A tyrosine sits on a loop of SsgB, the sporulation-specific cell division protein of Streptomycetaceae, offering a binder both an aromatic ring and a hydroxyl. Around it lie a set of strands and a helix that mixes greasy side chains with glutamates.

The target sequence is: MAQPYRPGAADGISVVHEVVVHVVLADEPPVPLPAELRYDSTDPYAVCLSVGPAGSAGSAGSAGASSTGTVDWVFARSLLAEGLTRPAGVGDVLLVPRYRRRPPAVRVIVRSAAGAAALDLAASAVTAFLERTHMVVPPGTEGAHIDLERVVAELVAGSE

The starting design, an 81-residue minibinder, is: ISYEDTKKTLMSIFRRMYLPNGDERYYKNKLQAFIFTLELLIEFLEEKLKKSKDKKKRKTYKDLIKNTKILIKELEEEDAN

Predicted starting complex, target first:
Amino acid sequence: MAQPYRPGAADGISVVHEVVVHVVLADEPPVPLPAELRYDSTDPYAVCLSVGPAGSAGSAGSAGASSTGTVDWVFARSLLAEGLTRPAGVGDVLLVPRYRRRPPAVRVIVRSAAGAAALDLAASAVTAFLERTHMVVPPGTEGAHIDLERVVAELVAGSE
Amino acid sequence: ISYEDTKKTLMSIFRRMYLPNGDERYYKNKLQAFIFTLELLIEFLEEKLKKSKDKKKRKTYKDLIKNTKILIKELEEEDAN
């Protein structure tokens, strides 16, 4: 049954940028954590922000619940782009530009059952990442990277 | 082609395409992207319908268009909640 829409199985091109996020805490100085911004042309509408220490894979004998010890948020690439210039949010993710600070940052506010957290990313890092993704899949062309012939083929086969 | 079969297949494709590692916790965050993809699928099917002369293929495309429109409405209602 292992068939067609596996991420990275077709001629996908990925963009991975390692960045540092600063976790904003009320009573403490911001805490830097390693993070990644990821984009794959086979999932052309979405980006993933993964936050976690490089050594979290060493959380010993971790049966690897969902992630490799990282916390992941997936949201629209267009939301990230909008968040560079104005507040933008969907679901549990809100992005707010913070350009009065140096260096300029985008604040990613995320919600969970335990509460909300704020993560600051350098605006230059977000901009560079988006520019790379736009070179791979220009905005407005995302549909061309979805194999609609194959979707139709699955629909026909699945109805038998 | 039944709506149930169409929905089952499209939702399977959606989960493989848009959910990182199949993680259902991100389902709502990706729902608008899937709806947009379904709209593209309808346009694609309408193009195939205009060009097709084969009666079986035309019926299949019509069924898929109808079923996909129903799914979009269901997903839009789900997204609103």
């Amino acid at each position: 049954m292992a068939q067609p829409y596996r991420p990275g199985a077709a001629d996908g091109i990925s963009v991975v940028h390692e960045v540092v996020v600063h976790v904003v805490l009320a009573d403490e100085p911001p805490v830097p954590l390693p993070a990644e911004l990821r984009y794959d042309s086979t999932d052309p509408y979405a980006v993933c922000l993964s936050v976690g220490p490089a050594g979290s894979a060493g959380s010993a004998g971790s049966a690897g619940a969902s992630s490799t010890g990282t916390v992941d948020w997936v949201f629209a690439r267009s939301l990230l782009a909008e968040g560079l210039t104005r507040p933008a949010g969907v679901g549990d993710v809100l992005l707010v530009p913070r350009y009065r600070r140096r260096p300029p940052a985008v604040r990613v506010i995320v919600r969970s059952a335990a509460g909300a957290a704020a993560l600051d990313l350098a605006a230059s890092a977000v901009t560079a990442f988006l520019e790379r993704t736009h070179m791979v899949v220009p905005p407005g062309t995302e549909g061309a990277h979805i194999d609609l012939e194959r979707v139709v083929a699955e629909l026909v086969a699945g109805s038998e | 082609i039944s709506y149930e079969d169409t929905k089952k297949t499209l939702m399977s494709i959606f989960r493989r395409m848009y959910l990182p590692n199949g993680d259902e916790r991100y389902y709502k965050n990706k729902l608008q992207a899937f709806i947009f993809t379904l709209e593209l699928l309808i346009e694609f099917l309408e193009e195939k319908l205009k060009k097709s002369k084969d009666k079986k293929k035309r019926k299949t495309y019509k069924d898929l268009i109808k079923n996909t429109k129903i799914l979009i409405k269901e997903l839009e209602e789900e997204d609103a909640n």

Every structure and outcome here is computed, so better and worse describe predicted interfaces and not measured affinities.

In the starting model, the binder's second helix runs past that tyrosine, Tyr45, and on to the target's Leu148, Val151 and Val152. Its first helix meets the target's Glu154 and Leu155, while the loop between the two helices lies against the target's Val74. Each variant is built on the current lead, the best design up to that point.

Carrying L40S, the binder is predicted to bind better than the starting design. Leu40, on the second helix, only grazes the target's Tyr45, Gly143 and Leu148. Serine donates or accepts a hydrogen bond at Tyr45, although the binder's Tyr18 loses contact with that ring. Either the new bond or relief from a bulky side chain could account for the gain. This variant becomes the current lead.

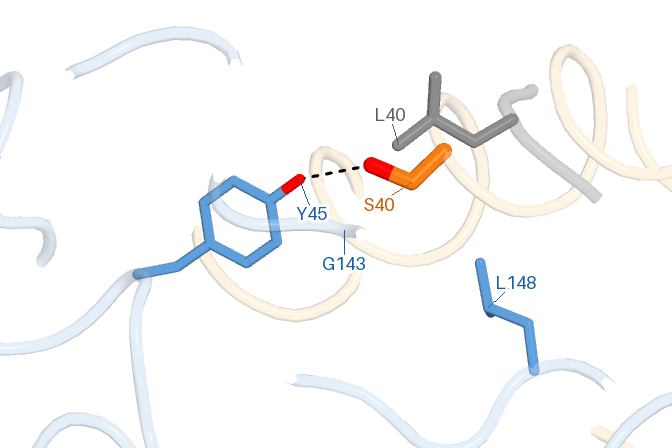
L40S, with the old side chain in gray, the new one in orange, and the target's Tyr45, Gly143 and Leu148 in blue. Throughout, dashed lines are the polar contacts of just the one model drawn; the text follows the consensus of the predictions, so the two can differ.

In the Q32K variant, the modelled interaction with the target is weakened. Gln32, on the second helix, rests against the target's Ala76, whereas lysine finds no lasting partner. The binder shifts, and although its Tyr18 returns to the target's Tyr45, its Ser40 loses the hydrogen bond there and its Lys30 loses a salt bridge to the target's Asp43. A long, charged side chain here seems to unsettle the wider fit, and Gln32 stays.

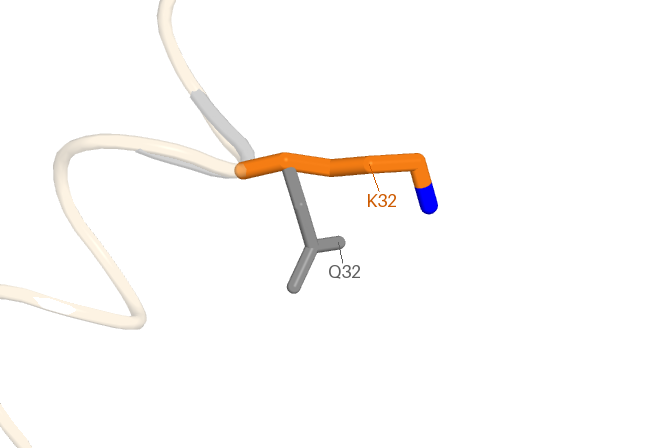
Q32K, with the old binder laid onto the new pose and no target residue close enough to be drawn.

Consider L10P. Relative to the current lead, predicted affinity is neither raised nor lowered. Leu10, in the first helix, leans on the target's Leu155, which proline hardly reaches. The binder's Ile1 and Thr9 lose their contacts too, but its Ile13, Tyr26 and Lys28 pick up the target's Leu155, Val74 and Gly91, respectively. Proline usually disturbs a helix, so these gains may be offsetting a local cost. The mutation is not kept.

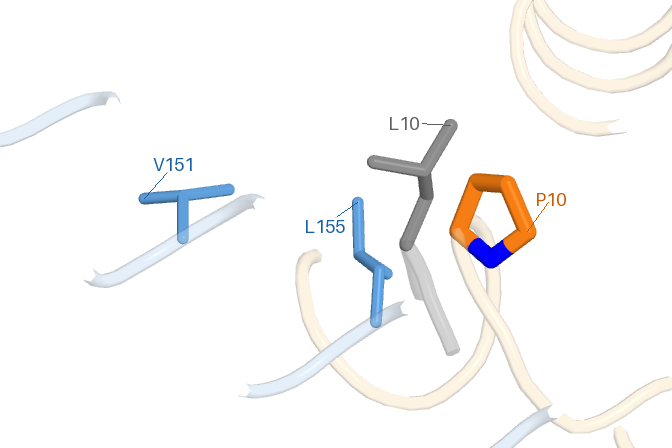
L10P beside the target's Val151 and Leu155.

After M17Y, the computed affinity is lower. Met17, on the first helix, lies against the target's Tyr5 and Ile146, while tyrosine merely brushes the target's Asp43, Tyr45, Ile146 and Arg150. A rigid ring probably fits poorly where a flexible chain can settle, and the current lead keeps its methionine.

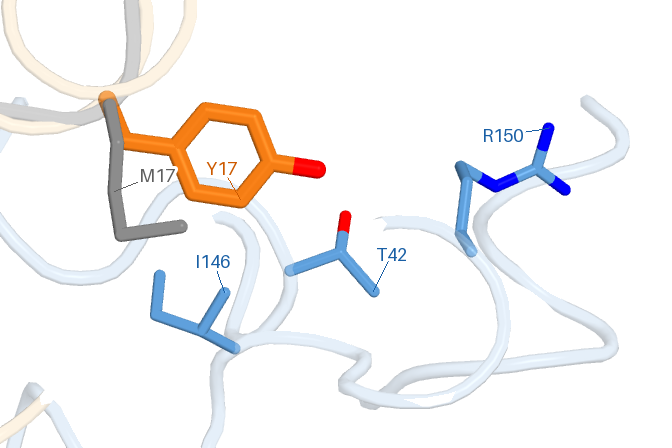
M17Y, with the old binder laid onto the new pose, near the target's Thr42, Ile146 and Arg150.

With K48R in place, the target is predicted to be engaged about as well as by the current lead. From this position on the second helix, both lysine and arginine form a salt bridge with the target's Glu149. Either positive side chain appears to serve, so Lys48 remains.

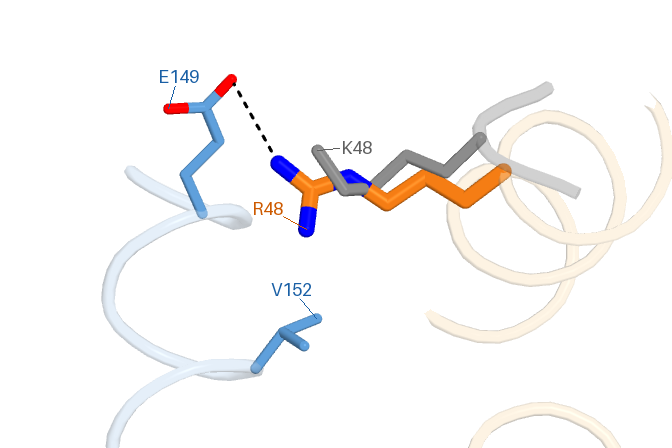
K48R with the target's Glu149 and Val152.

Swapped into the current lead, L41V does not appreciably alter predicted binding. Leu41, on the second helix, spans the target's Leu148 and Val151, and the shorter valine reaches only Val151. This hydrophobic patch seems to tolerate a little less coverage, but with nothing gained, leucine stays.

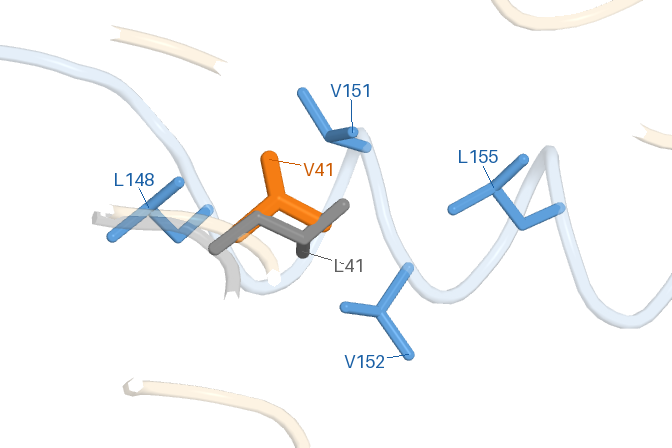
L41V facing the target's Leu148, Val151, Val152 and Leu155.

Carrying D5T, the binder is essentially unchanged in modelled binding. Asp5, early in the first helix, sits against the target's Ser159. Threonine only skims that serine and the adjacent Gly158, while elsewhere the binder's Lys28 meets the target's Gly91. Little seems to depend on this edge of the interface, and Asp5 is retained.

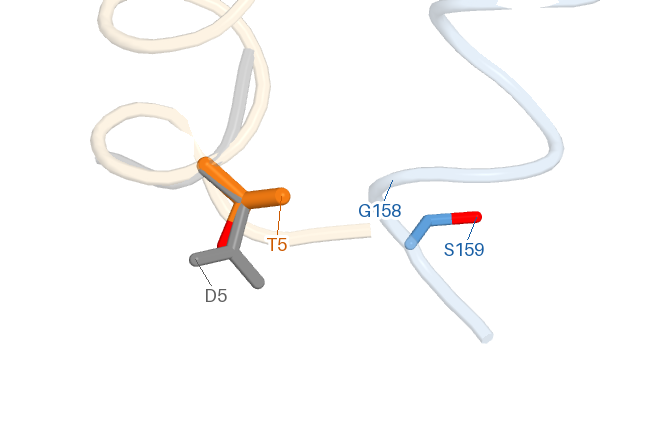
D5T next to the target's Gly158 and Ser159.

In the variant combining A33V and F36L, the predicted interaction is greatly strengthened. Both positions lie on the second helix. Ala33 touches only the target's Tyr45, but valine also reaches Ala46, Phe75 and Ala76 in the target's strands. Leu36 keeps the contact that phenylalanine makes with the target's Tyr45 and gives up the one with Ser78.

Farther off, the binder's Tyr18 gains a hydrogen bond to the target's Asp43, and its Tyr26 settles against the target's Trp73 and Asp92. Its Lys30 lets go of the target's Asp43 and Val74, as its Ile13 does of Val151. Valine plausibly fills a hydrophobic hollow while leucine eases the fit beside it, but the mutations arrive together, so neither can claim the credit. Both go into the current lead.

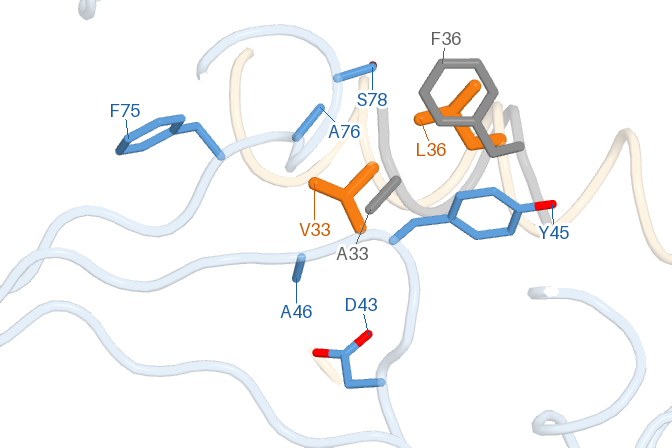
A33V and F36L among the target's Asp43, Tyr45, Ala46, Phe75, Ala76 and Ser78.

Consider V33F. The expected affinity falls below that of the current lead. Phenylalanine keeps all of valine's partners and adds the target's Val74, and the binder's Ile13 and Met17 gain contacts with the target's Val151 and Arg6. However, the binder's Tyr18 comes away from the target's Asp43, and its Asp5 from Ser159. The ring may be too large to fit without displacing the first helix, so Val33 stays.

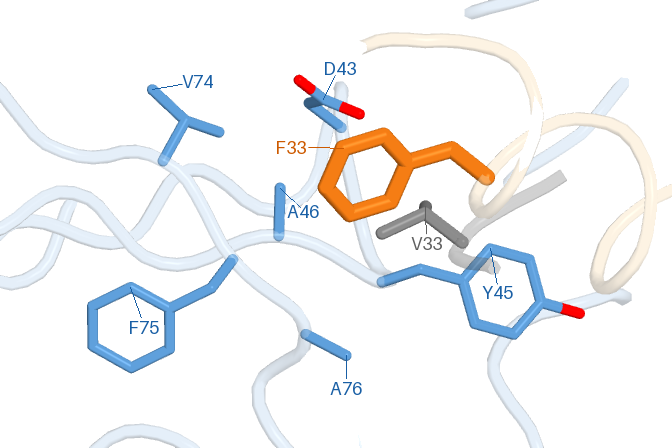
V33F with the target's Tyr45, Ala46, Val74, Phe75 and Ala76.

After Y26W, the predicted affinity is about the same. Tyr26, in the binder's loop, hydrogen-bonds to the target's Trp73 and lies against both it and Asp92. Tryptophan keeps those neighbours but bonds instead to the backbone of the target's Asp72, which it also rests on. The trade looks even, and it is not carried forward.

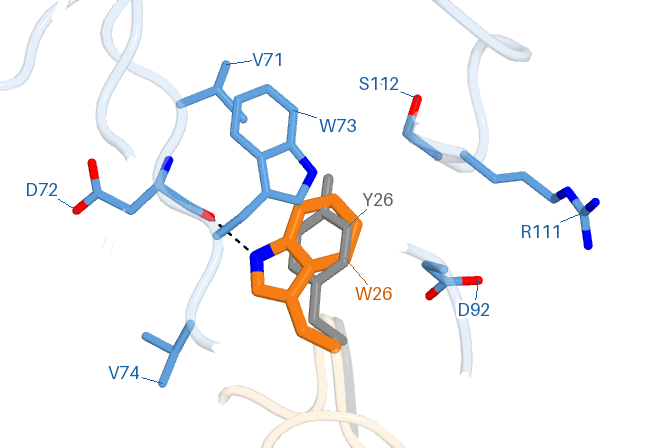
Y26W near the target's Asp72, Trp73, Val74 and Asp92.

With S40A in place, the modelled hold on the target matches the current lead's. Alanine cannot make serine's hydrogen bond to the target's Tyr45 and simply nestles against that residue. This suggests that the earlier gain from L40S owes more to removing bulk than to adding a hydroxyl. Ser40 remains.

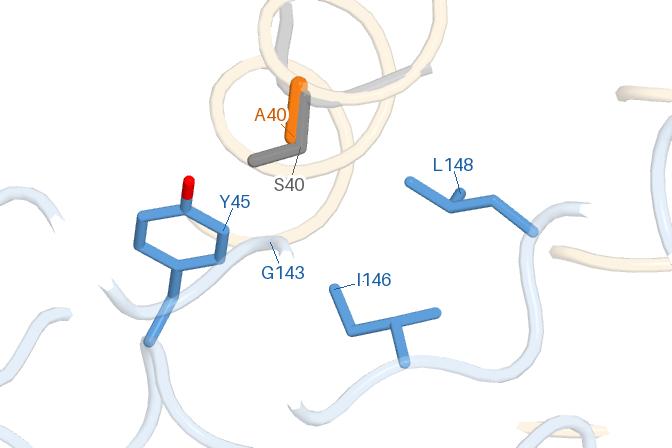
S40A beside the target's Tyr45, Gly143, Ile146 and Leu148.

Swapped into the current lead, F44H leaves computed binding about where it is. Phe44, on the second helix, covers the target's Leu148, Glu149 and Val152. Histidine loses Val152, keeps the others and adds a hydrogen bond to Glu149. The polar gain may balance the hydrophobic loss, and phenylalanine is retained.

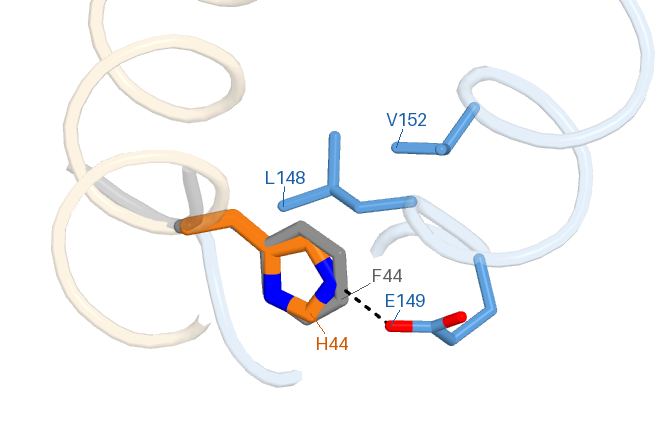
F44H against the target's Leu148, Glu149 and Val152.

Carrying M17L, the binder is level with the current lead in predicted binding. Met17 touches the target's Tyr5, while leucine makes no persistent contact at all. Since that loss costs nothing evident, the trouble with M17Y more likely lies in accommodating the ring than in losing methionine's contacts. Met17 stays.

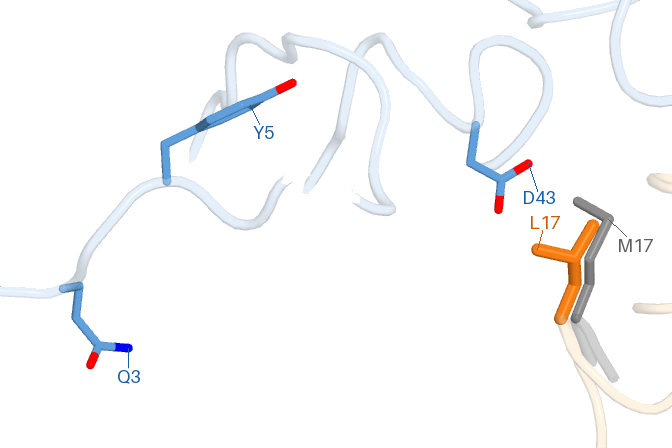
M17L with the target's Gln3, Tyr5 and Asp43.

In the I1Q variant, the modelled interaction is preserved. The binder's first residue lies against the target's Ser159 either way, and glutamine adds a hydrogen bond to it. A bond between two chain ends, probably mobile and exposed to water, may be worth little. The mutation is left behind.

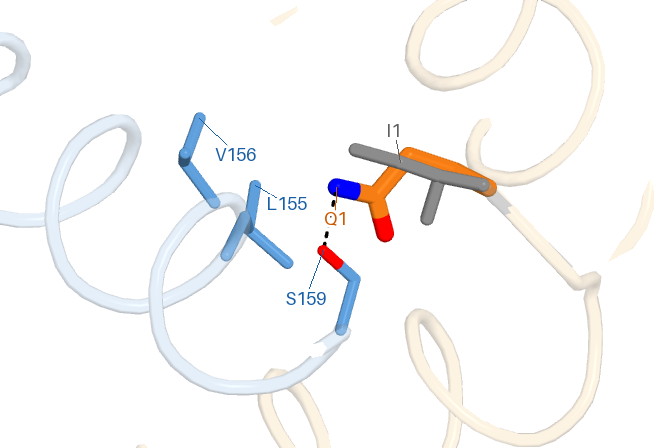
I1Q near the target's Leu155, Val156 and Ser159.

Consider Y18K. Compared with the current lead, predicted affinity is lowered. Tyr18, on the first helix, rests on the target's Asp43 and hydrogen-bonds to it. Lysine could in principle pair with that acid, yet it only grazes the target's Arg6, a like charge. The binder's Tyr26 and Asn29 also lose contacts with the target's Asp92, and its Val33 with Phe75, though its Arg25 finds the target's Ser112. Tyrosine appears to help seat this whole region, and it is kept.

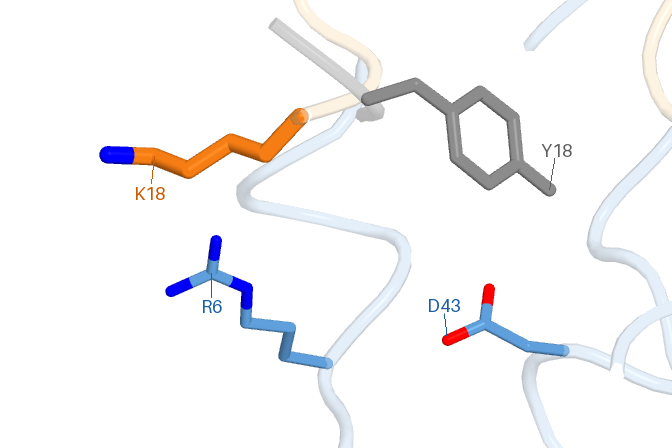
Y18K with the target's Arg6 and Asp43.

After Y26N, the computed affinity is higher. Asparagine gives up tyrosine's hydrogen bond to the target's Trp73 but stays in contact with that residue. It hydrogen-bonds to the backbone of the target's Val74, and to the target's Asp92 through both its side chain and its own backbone. Nearby, the binder's Lys30 regains Val74, while its Asn29 loses the target's Val93. Given that the larger tryptophan brings no gain, a compact amide probably suits these polar groups better than a ring does. Y26N is carried forward.

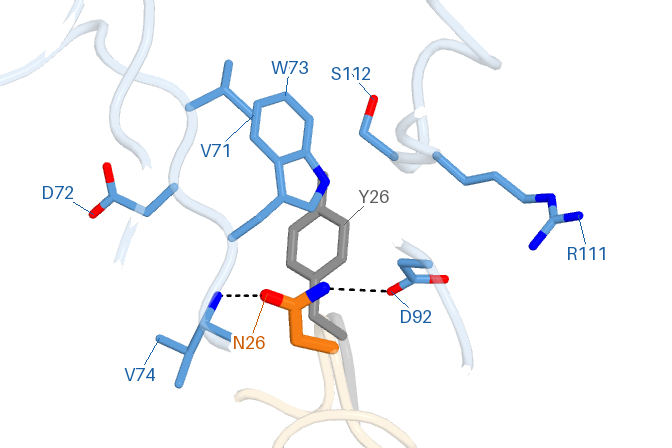
Y26N among the target's Asp72, Trp73, Val74 and Asp92.

The best design overall combines Y26N, A33V, F36L and L40S. It is predicted to bind far better than the start, and its interface is modelled with confidence.

Its sequence is: ISYEDTKKTLMSIFRRMYLPNGDERNYKNKLQVFILTLESLIEFLEEKLKKSKDKKKRKTYKDLIKNTKILIKELEEEDAN

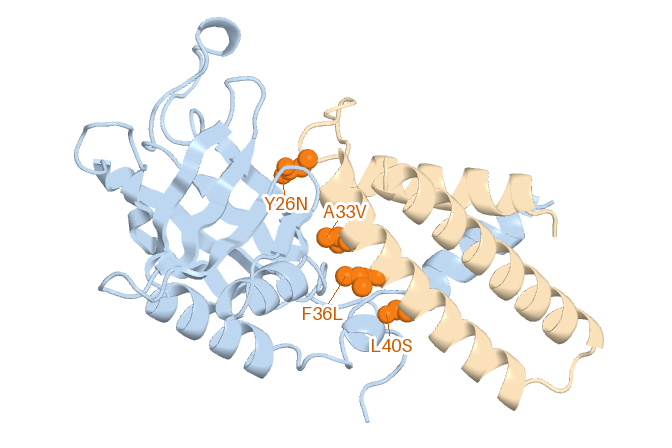
The whole final complex, with the target in pale blue, the binder in pale orange and the side chains that differ from the start as orange spheres.

Against SsgB, the predictions favor a second helix whose side chains are carefully sized around the target's Tyr45: valine at binder position 33 together with leucine at 36, and a small serine or alanine at 40. They also favor specific polar partners nearby, with the binder's Asn26 bonding to the target's Val74 backbone and Asp92, and its Tyr18 holding the target's Asp43.

Along the target's helix, the binder's Leu41, Phe44 and Leu45 cover the hydrophobic face, while its Arg16 and Lys48 pair with the target's Glu154 and Glu149. This stretch looks more forgiving, accepting valine at binder position 41, histidine at 44 or arginine at 48, and the mutations near the binder's N-terminus make little difference. What the predictions warn against is an aromatic ring at binder position 17 or 33, and lysine in place of its Tyr18 or Gln32.